Reading the interface of a minibinder for a BlaI/MecI/CopY regulator

The starting design was a 63-residue minibinder that rested two helices against its target, a BlaI/MecI/CopY family transcriptional regulator from Clostridium sp. 'deep sea'. All structures and binding outcomes here were predicted by computer, not measured.

Target sequence: MNKRLSDAELDIMLAVWSSDQPVSASTILAELKGKREWALSALMTALSRLIKKGFLRCEKQGRNNLYYFIVDEDEYKQAEGKSILERLYGNSFKNLAVALYNSKAISEKDIAELKSIIEDIKE

Starting design: MSERERLEKLADKLEKENDKAAKEYYEAKQNGASEEEIAEKKRKFKEAAGARLRQSFKVDDAQ

Predicted structure:
Amino acid sequence: MNKRLSDAELDIMLAVWSSDQPVSASTILAELKGKREWALSALMTALSRLIKKGFLRCEKQGRNNLYYFIVDEDEYKQAEGKSILERLYGNSFKNLAVALYNSKAISEKDIAELKSIIEDIKE
Amino acid sequence: MSERERLEKLADKLEKENDKAAKEYYEAKQNGASEEEIAEKKRKFKEAAGARLRQSFKVDDAQ
Repeated sequence: MNKRLSDAELDIMLAVWSSDQPVSASTILAELKGKREWALSALMTALSRLIKKGFLRCEKQGRNNLYYFIVDEDEYKQAEGKSILERLYGNSFKNLAVALYNSKAISEKDIAELKSIIEDIKE
Repeated sequence: MSERERLEKLADKLEKENDKAAKEYYEAKQNGASEEEIAEKKRKFKEAAGARLRQSFKVDDAQ
């Protein structure tokens, strides 16, 4: 089973991470309404898959399922960012930055801010 | 044991450690533990989650 999040799974996890723990399926569904149309049954299936992937834990409270994240947002972003850098850019931040600049994903202003950060690290 | 089997075995171990650290963190919050205990449990939870993710990605990439 692929342990990386699909686009749909990432949307669900972003909703979970932005909510107070524990979070109900109805709360997750409400949070997703501006992004993607979900049937509740489809969401429940995806939540079960996220539990199997080890991203969520579920506890029953009466008739309701309550969800806790097992992987927090910061740790996922750090791991995924490191993975992308390794897999696609040969562990070269320069290659990543050039690719993003050439594609206009980052601006001259973003480059200037990055230069400032790099100068602070050197000291 | 094959390299892939070794990677998967470690991933399973780290997944269990991640789940345990998460449970301890959430239980500490529910039980109203001190801010210091909750912060330490959170640190261990984040560390376990990070270690587990890095190992899980290695298994994925070995395919």

On binder helix 1, Asn18, Ala22, Tyr26 and Gln30 lay along the target's Tyr68 to Ile70, a strand running into a loop. Helix 2 supplied a hydrophobic stripe of Phe45, Leu53 and Phe57, which reached from that strand to the target helix bearing Tyr76 and Ala79. Charges flanked the stripe: the binder's Lys46 met an acidic patch at one end, and its Asp60 and Asp61 met a basic patch at the other.

1. The first design carried p.Asp60Leu and p.Asp61Asn, near the end of helix 2. Both aspartates had formed salt bridges with the target's Arg4, and Asp61 another with its Arg87. The computed result was far weaker binding. No reliable bound arrangement emerged, perhaps because two neutral side chains could not complement the basic patch.

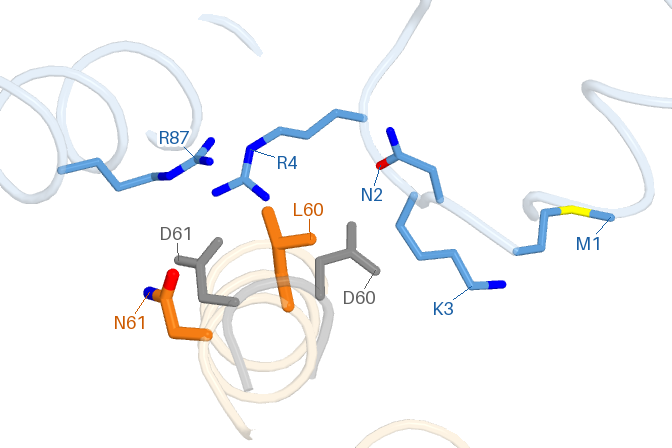
Changes p.Asp60Leu and p.Asp61Asn laid onto the earlier pose, with old side chains gray, new ones orange and target residues, including Arg4 and Arg87, blue. Throughout, dashed lines are the polar contacts of just the one model drawn; the text goes by what most predictions agree on, which may be fewer bonds.

2. This design paired p.Tyr26Gly in helix 1 with p.Arg52Tyr in helix 2. Tyr26 had touched the target's Gln21 and Tyr68 and hydrogen-bonded to its Phe69 backbone, while Arg52 had bonded to the target backbone at Lys53 and Gly54. The binder was predicted to grip far less firmly than the starting design. Its placement was uncertain. Glycine offers no side chain for packing and destabilizes helices, though either change could have been responsible.

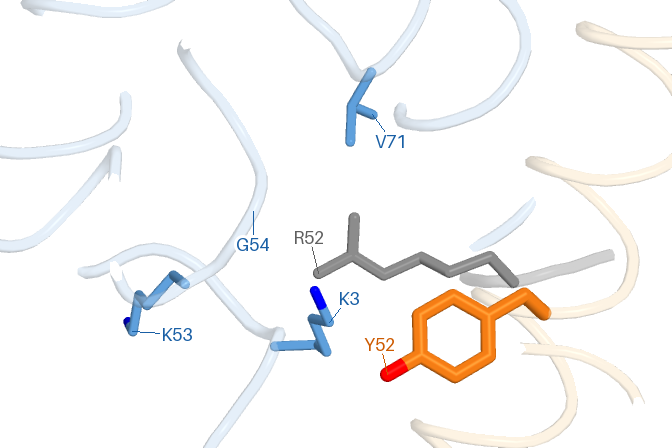
Change p.Arg52Tyr beside target Lys3, Lys53, Gly54 and Val71.

3. Next came p.Lys46Ala and p.Gly50Asn, both in helix 2. Lys46 had formed salt bridges with the target's Asp72 and Asp74, whereas Gly50 only grazed its Glu75. When evaluated, the pair badly hurt predicted binding. No convincing complex formed, plausibly because the acidic patch had lost its positive partner.

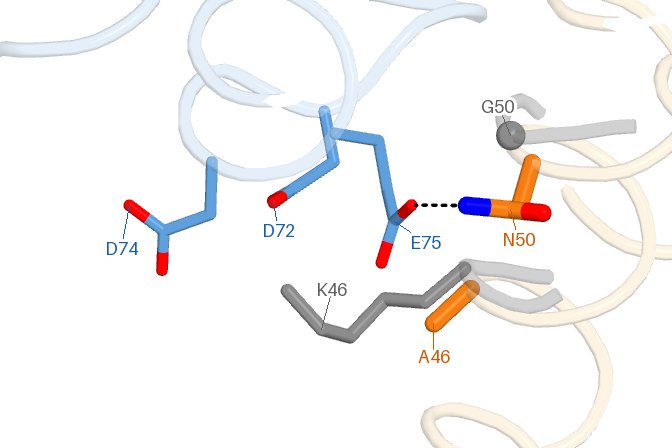
Changes p.Lys46Ala and p.Gly50Asn facing target Asp72, Asp74 and Glu75.

4. The changes here were p.Tyr26His and p.Leu53Ile. Tyr26 had lain against the target strand, and Leu53 among the target's Phe55, Val71, Glu75, Tyr76 and Ala79. Predicted affinity increased, and both changes were carried forward in the best design so far. His26 kept the tyrosine's contacts, including the backbone hydrogen bond, and added packing against target Phe69. Ile53 touched only the target's Phe55, Val71 and Tyr76. Either residue may have fitted more closely while preserving the local chemistry.

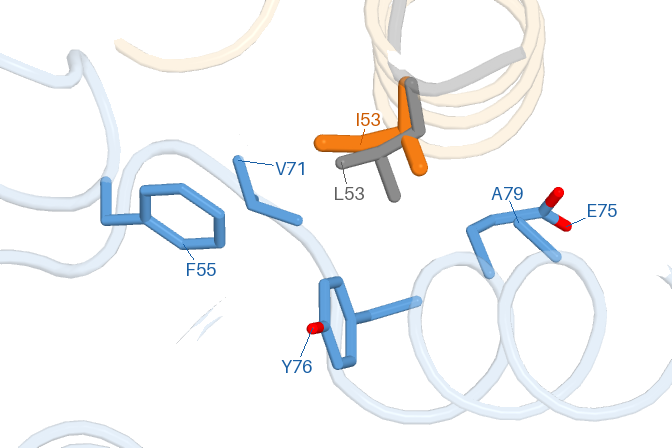
Change p.Leu53Ile among target Phe55, Val71, Glu75, Tyr76 and Ala79.

5. Onto design 4 went p.Arg4Lys and p.Phe45Tyr. The binder's Arg4, in helix 1, had no lasting contact, while Phe45 rested on the target's Phe69, Ile70 and Asp72. Binding was computed to be much weaker, with no dependable docking. The added hydroxyl may have been hard to bury, although an effect of the lysine could not be excluded.

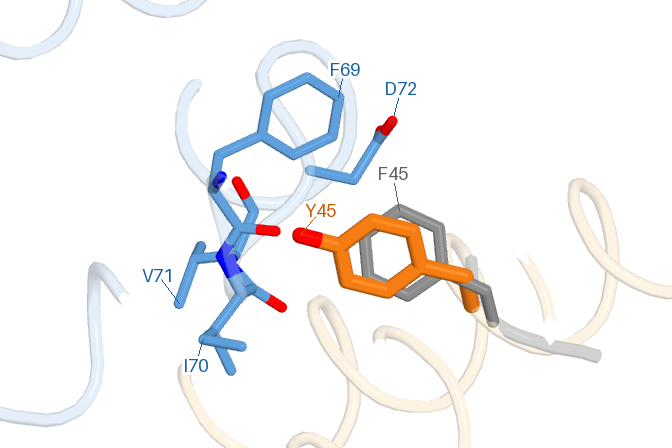
Change p.Phe45Tyr overlaid on the earlier pose, near target Phe69 to Asp72.

6. This design combined p.Tyr25Arg with p.Asp60Thr. Tyr25, in helix 1, had made no persistent contact, but Asp60 had touched the target's Asn2 and Lys3 and paired with its Arg4. The predicted grip was far less firm than that of the best design so far. The binder found no clear position, and as in design 1, losing the negative charge at position 60 was a possible cause.

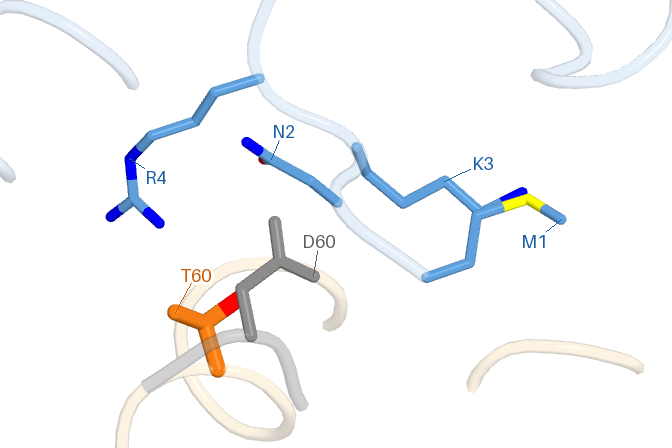
Change p.Asp60Thr on the earlier pose, beside target Met1 to Arg4.

7. Two rings gained hydroxyls through p.Phe45Tyr and p.Phe57Tyr. Phe45 had covered the target's Phe69 and Ile70, and Phe57 its Arg4, Tyr76, Ala79, Glu80 and Ser83. In the prediction, these changes greatly hurt binding. No trustworthy interface remained, again consistent with a poor fit for tyrosine at position 45.

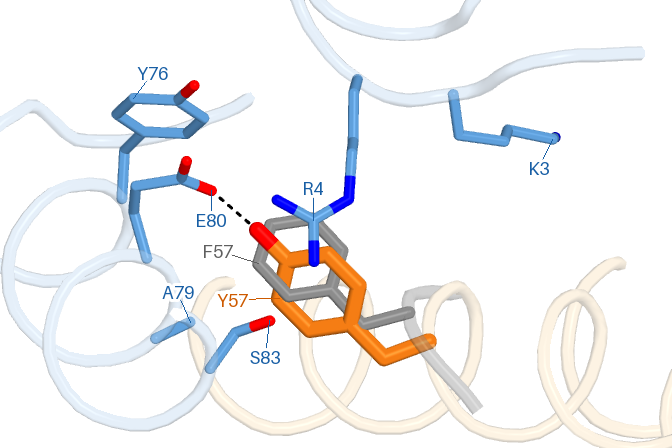
Change p.Phe57Tyr amid target Arg4, Tyr76, Ala79, Glu80 and Ser83.

8. Here p.Phe57Tyr came with p.Arg52Thr. Phe57 had lain between the target's Arg4 and its helix, and Arg52 had bonded to its Lys53 and Gly54 backbone. Expected affinity decreased, though the binder still docked. Tyr57 hydrogen-bonded to target Glu80 but left Tyr76, while Thr52 merely brushed target Lys3. The binder's Arg54 also lost a salt bridge to target Glu75. Threonine was probably too short to replace arginine's backbone bonds.

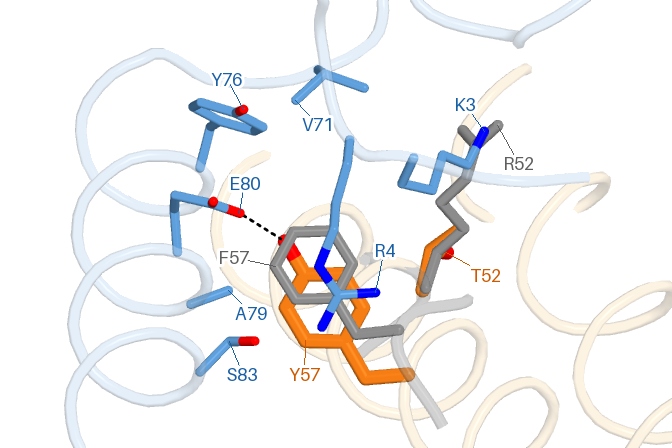
Changes p.Phe57Tyr and p.Arg52Thr with target Lys3, Arg4, Tyr76 and Glu80.

9. The next pair was p.Phe45Tyr and p.Ala49Leu, one helical turn apart. Phe45 had sat where the target strand ended, and Ala49 had lightly touched the target's Ile70 to Asp72 and Glu75. The calculation gave far weaker binding and no settled complex. Enlarging both neighbors may have crowded the target loop.

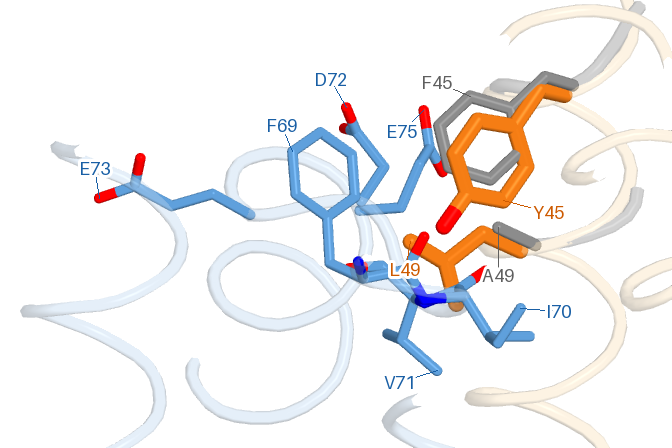
Changes p.Phe45Tyr and p.Ala49Leu on the earlier pose, along target Phe69 to Glu73.

10. Two histidines entered with p.Gly50His and p.Arg52His. Gly50 had skimmed the target's Glu75, and Arg52 had reached its Lys53 and Gly54. This binder was modelled as gripping much less firmly than design 4, and its position was unresolved. Added bulk at position 50 or lost reach at position 52 could have explained this.

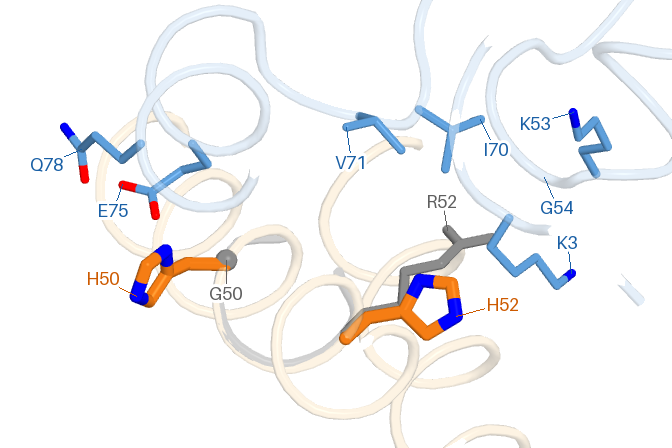
Changes p.Arg52His and p.Gly50His on the earlier pose, near target Lys53, Gly54 and Glu75.

11. This design introduced p.Phe45Gln and p.Lys46Asn. Phe45 had pressed against the target's Phe69 and Ile70, and Lys46 had paired with its Asp72 and Asp74. On evaluation, predicted binding suffered severely. No credible docking was found, presumably because neutral amides supplied neither a hydrophobic face nor a positive charge.

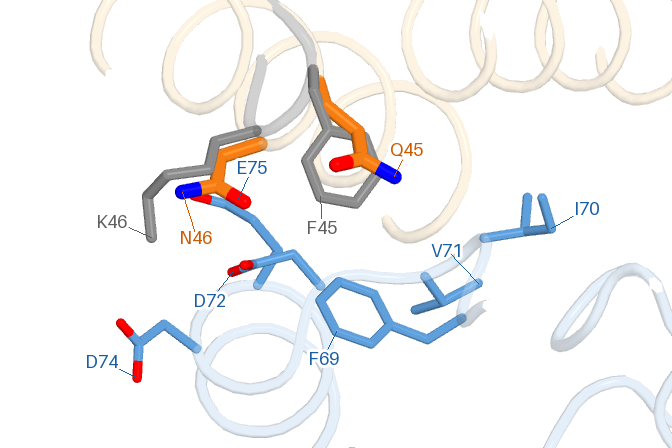
Changes p.Phe45Gln and p.Lys46Asn on the earlier pose, by target Phe69, Ile70, Asp72 and Asp74.

12. Further along helix 2 came p.Ile53Met and p.Ser56Lys. Ile53 had nestled against the target's Phe55, Val71 and Tyr76, and Ser56 against its Lys3. As a result of the changes, predicted affinity fell. Met53 lost touch with target Phe55, while Lys56 gained a hydrogen bond to the target's Lys3 backbone. Poorer packing, or an extra positive charge beside the basic patch, may have outweighed the gains, which included a salt bridge from binder Asp19 to target Arg57.

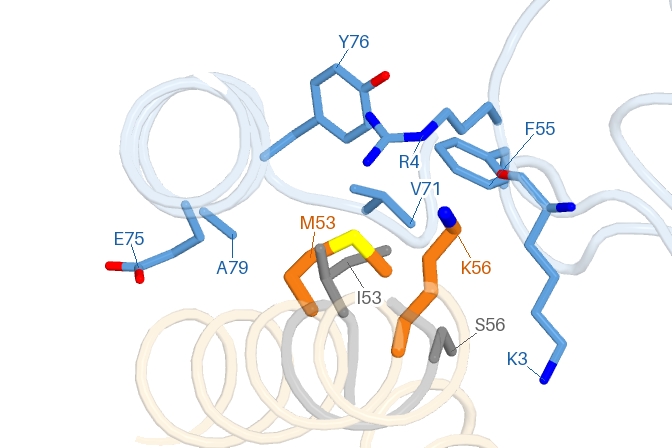
Changes p.Ile53Met and p.Ser56Lys with target Lys3, Phe55, Val71 and Tyr76.

13. Helix 1 received p.Asn18Phe and p.His26Met. Asn18 and His26 had hydrogen-bonded to the target backbone at Ile70 and Phe69, respectively. Much weaker binding was computed, without a well-defined interface. Neither new side chain could donate a hydrogen bond, which may have loosened the helix from this stretch of backbone.

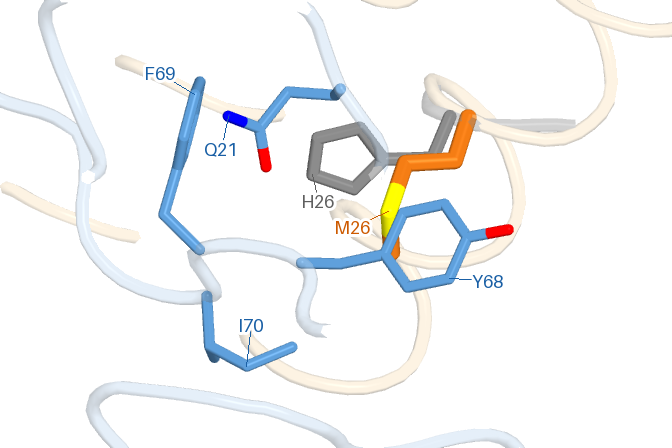
Change p.His26Met on the earlier pose, against target Gln21 and Tyr68 to Ile70.

14. This design carried p.Ile53Ala and p.Arg54Lys. Ile53 had occupied the target's hydrophobic patch around Val71, and Arg54 had paired with its Glu75. The expected grip was far looser than that of the best design so far, and the binder could not be placed reliably. Alanine probably left the patch underfilled, while lysine kept the charge but perhaps not the geometry of arginine.

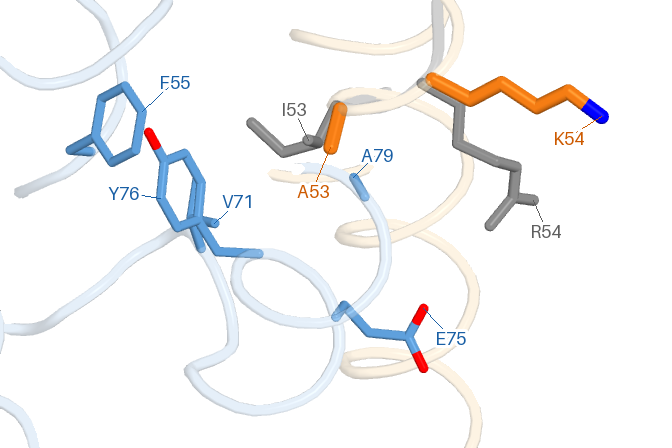
Changes p.Ile53Ala and p.Arg54Lys on the earlier pose, near target Phe55, Val71, Glu75 and Tyr76.

15. Next were p.Gln30Leu and p.Asp60Glu. Gln30 had hydrogen-bonded to the target's Tyr68, and Asp60 had engaged its Asn2, Lys3 and Arg4. Together they neither clearly helped nor hurt predicted binding, so design 4 stayed. Leu30 still touched target Tyr68 but lost the hydrogen bond. Glu60 kept the salt bridge to target Arg4 and added a hydrogen bond to Asn2. The effects may have been small, or may have cancelled.

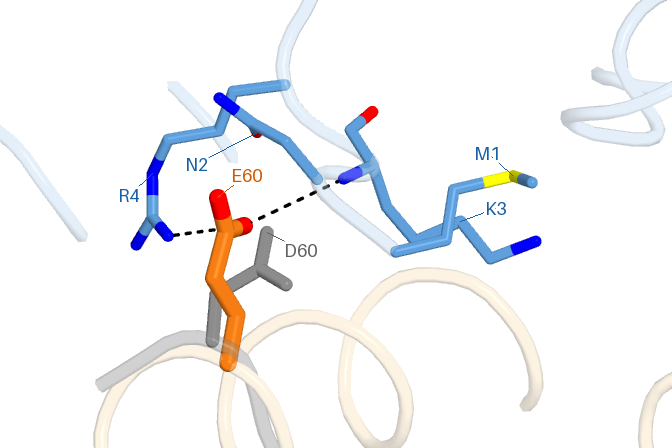
Change p.Asp60Glu alongside target Met1, Asn2, Lys3 and Arg4.

16. Here p.Lys46Leu accompanied p.Ala49Arg. Lys46 had bridged the target's Asp72 and Asp74, and Ala49 had sat just off the same loop. The evaluation predicted serious harm to binding, with no consistent bound structure. Moving the positive charge one turn along apparently did not replace the lysine, and arginine may have been too large for its site.

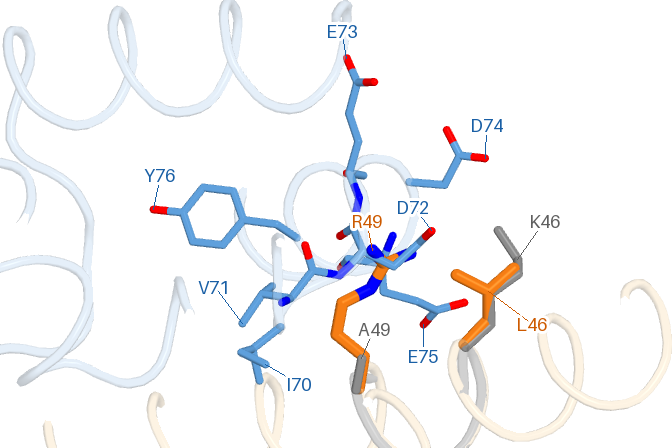
Changes p.Ala49Arg and p.Lys46Leu on the earlier pose, facing target Ile70 to Tyr76.

17. This design joined p.Asn18Lys to p.Lys46Arg. Asn18 had bonded to the target's Ile70 backbone, and Lys46 to its acidic patch. Modelled affinity dropped sharply. No dependable contacts were left to explain it, but keeping a positive charge at position 46 was not sufficient in this pairing.

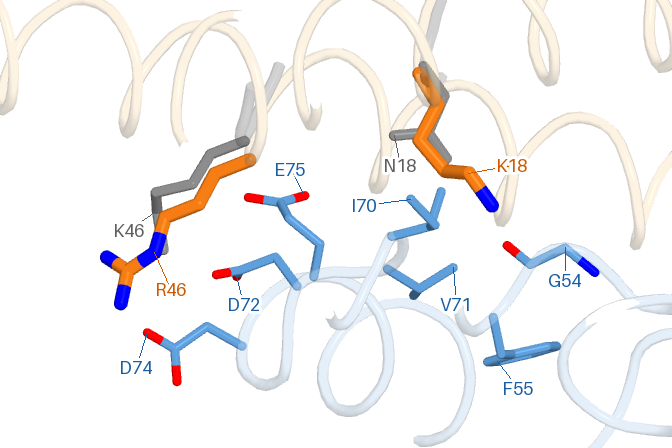
Changes p.Lys46Arg and p.Asn18Lys on the earlier pose, with target Ile70, Asp72 and Asp74.

18. Two isoleucines came in with p.Phe45Ile and p.Arg52Ile. Phe45 had lain on the target's Phe69, Ile70 and Asp72, and Arg52 had bonded to its Lys53 and Gly54 backbone. Computed binding was far weaker, and the docking was uncertain. Isoleucine probably matched neither the broad ring of one residue nor the polar reach of the other.

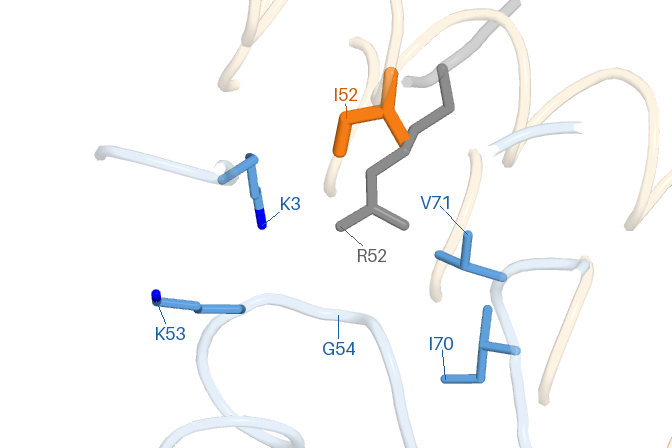
Change p.Arg52Ile near target Lys3, Lys53, Gly54, Ile70 and Val71.

19. This design combined p.Ala49Ser with p.Asp60Glu. Ala49 had only brushed the target loop around Asp72, and Asp60 had held the target's Asn2 to Arg4. The binder was predicted to grip more firmly than the best design so far, and both changes were kept. Ser49 packed against target Asp72 and hydrogen-bonded to its backbone, and the binder's Phe45 gained contact with target Val71. Glu60 kept the salt bridge to target Arg4 and packed against it, but lacked the bond to the Lys3 backbone. A small hydroxyl plausibly suited the tight space by the loop, although neither change was tested alone.

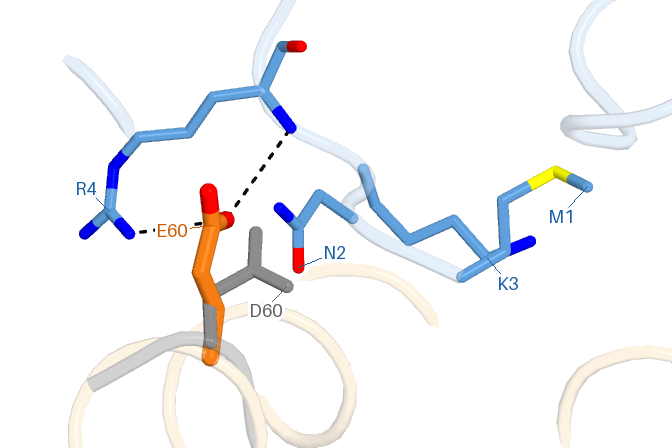
Change p.Asp60Glu next to target Met1 to Arg4.

The best design overall was design 19, carrying p.Tyr26His, p.Ala49Ser, p.Leu53Ile and p.Asp60Glu. It was predicted to bind far better than the starting design, through a confidently modelled interface.

Final design: MSERERLEKLADKLEKENDKAAKEYHEAKQNGASEEEIAEKKRKFKEASGARIRQSFKVEDAQ

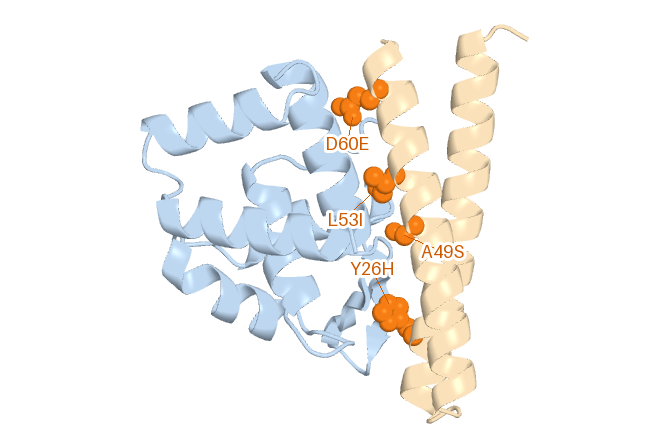
The whole final complex, with the target pale blue, the binder pale orange and side chains that differ from the start as orange spheres.

Because the changes came in pairs, preferences at single positions remained inferences. The predictions favored a hydrophobic stripe on binder helix 2: phenylalanine at 45 over the target's Phe69 to Asp72, isoleucine at 53 against its Phe55, Val71 and Tyr76, and phenylalanine at 57 between its Arg4 and its helix. Around that stripe they favored residues able to hydrogen-bond to target backbone, namely the binder's Asn18, His26, Arg52 and a small Ser49. They also favored matched charges, with binder Lys46 and Arg54 facing the target's Asp72, Asp74 and Glu75, and acids at binder positions 60 and 61 facing its Arg4.

On the binder, the predictions argued against tyrosine or a nonaromatic residue at 45, bulky side chains at 49, and alanine or methionine at 53. They also disfavored designs that replaced Lys46 or Arg52, neutralized position 60, or removed the hydrogen-bonding groups at 18 and 26.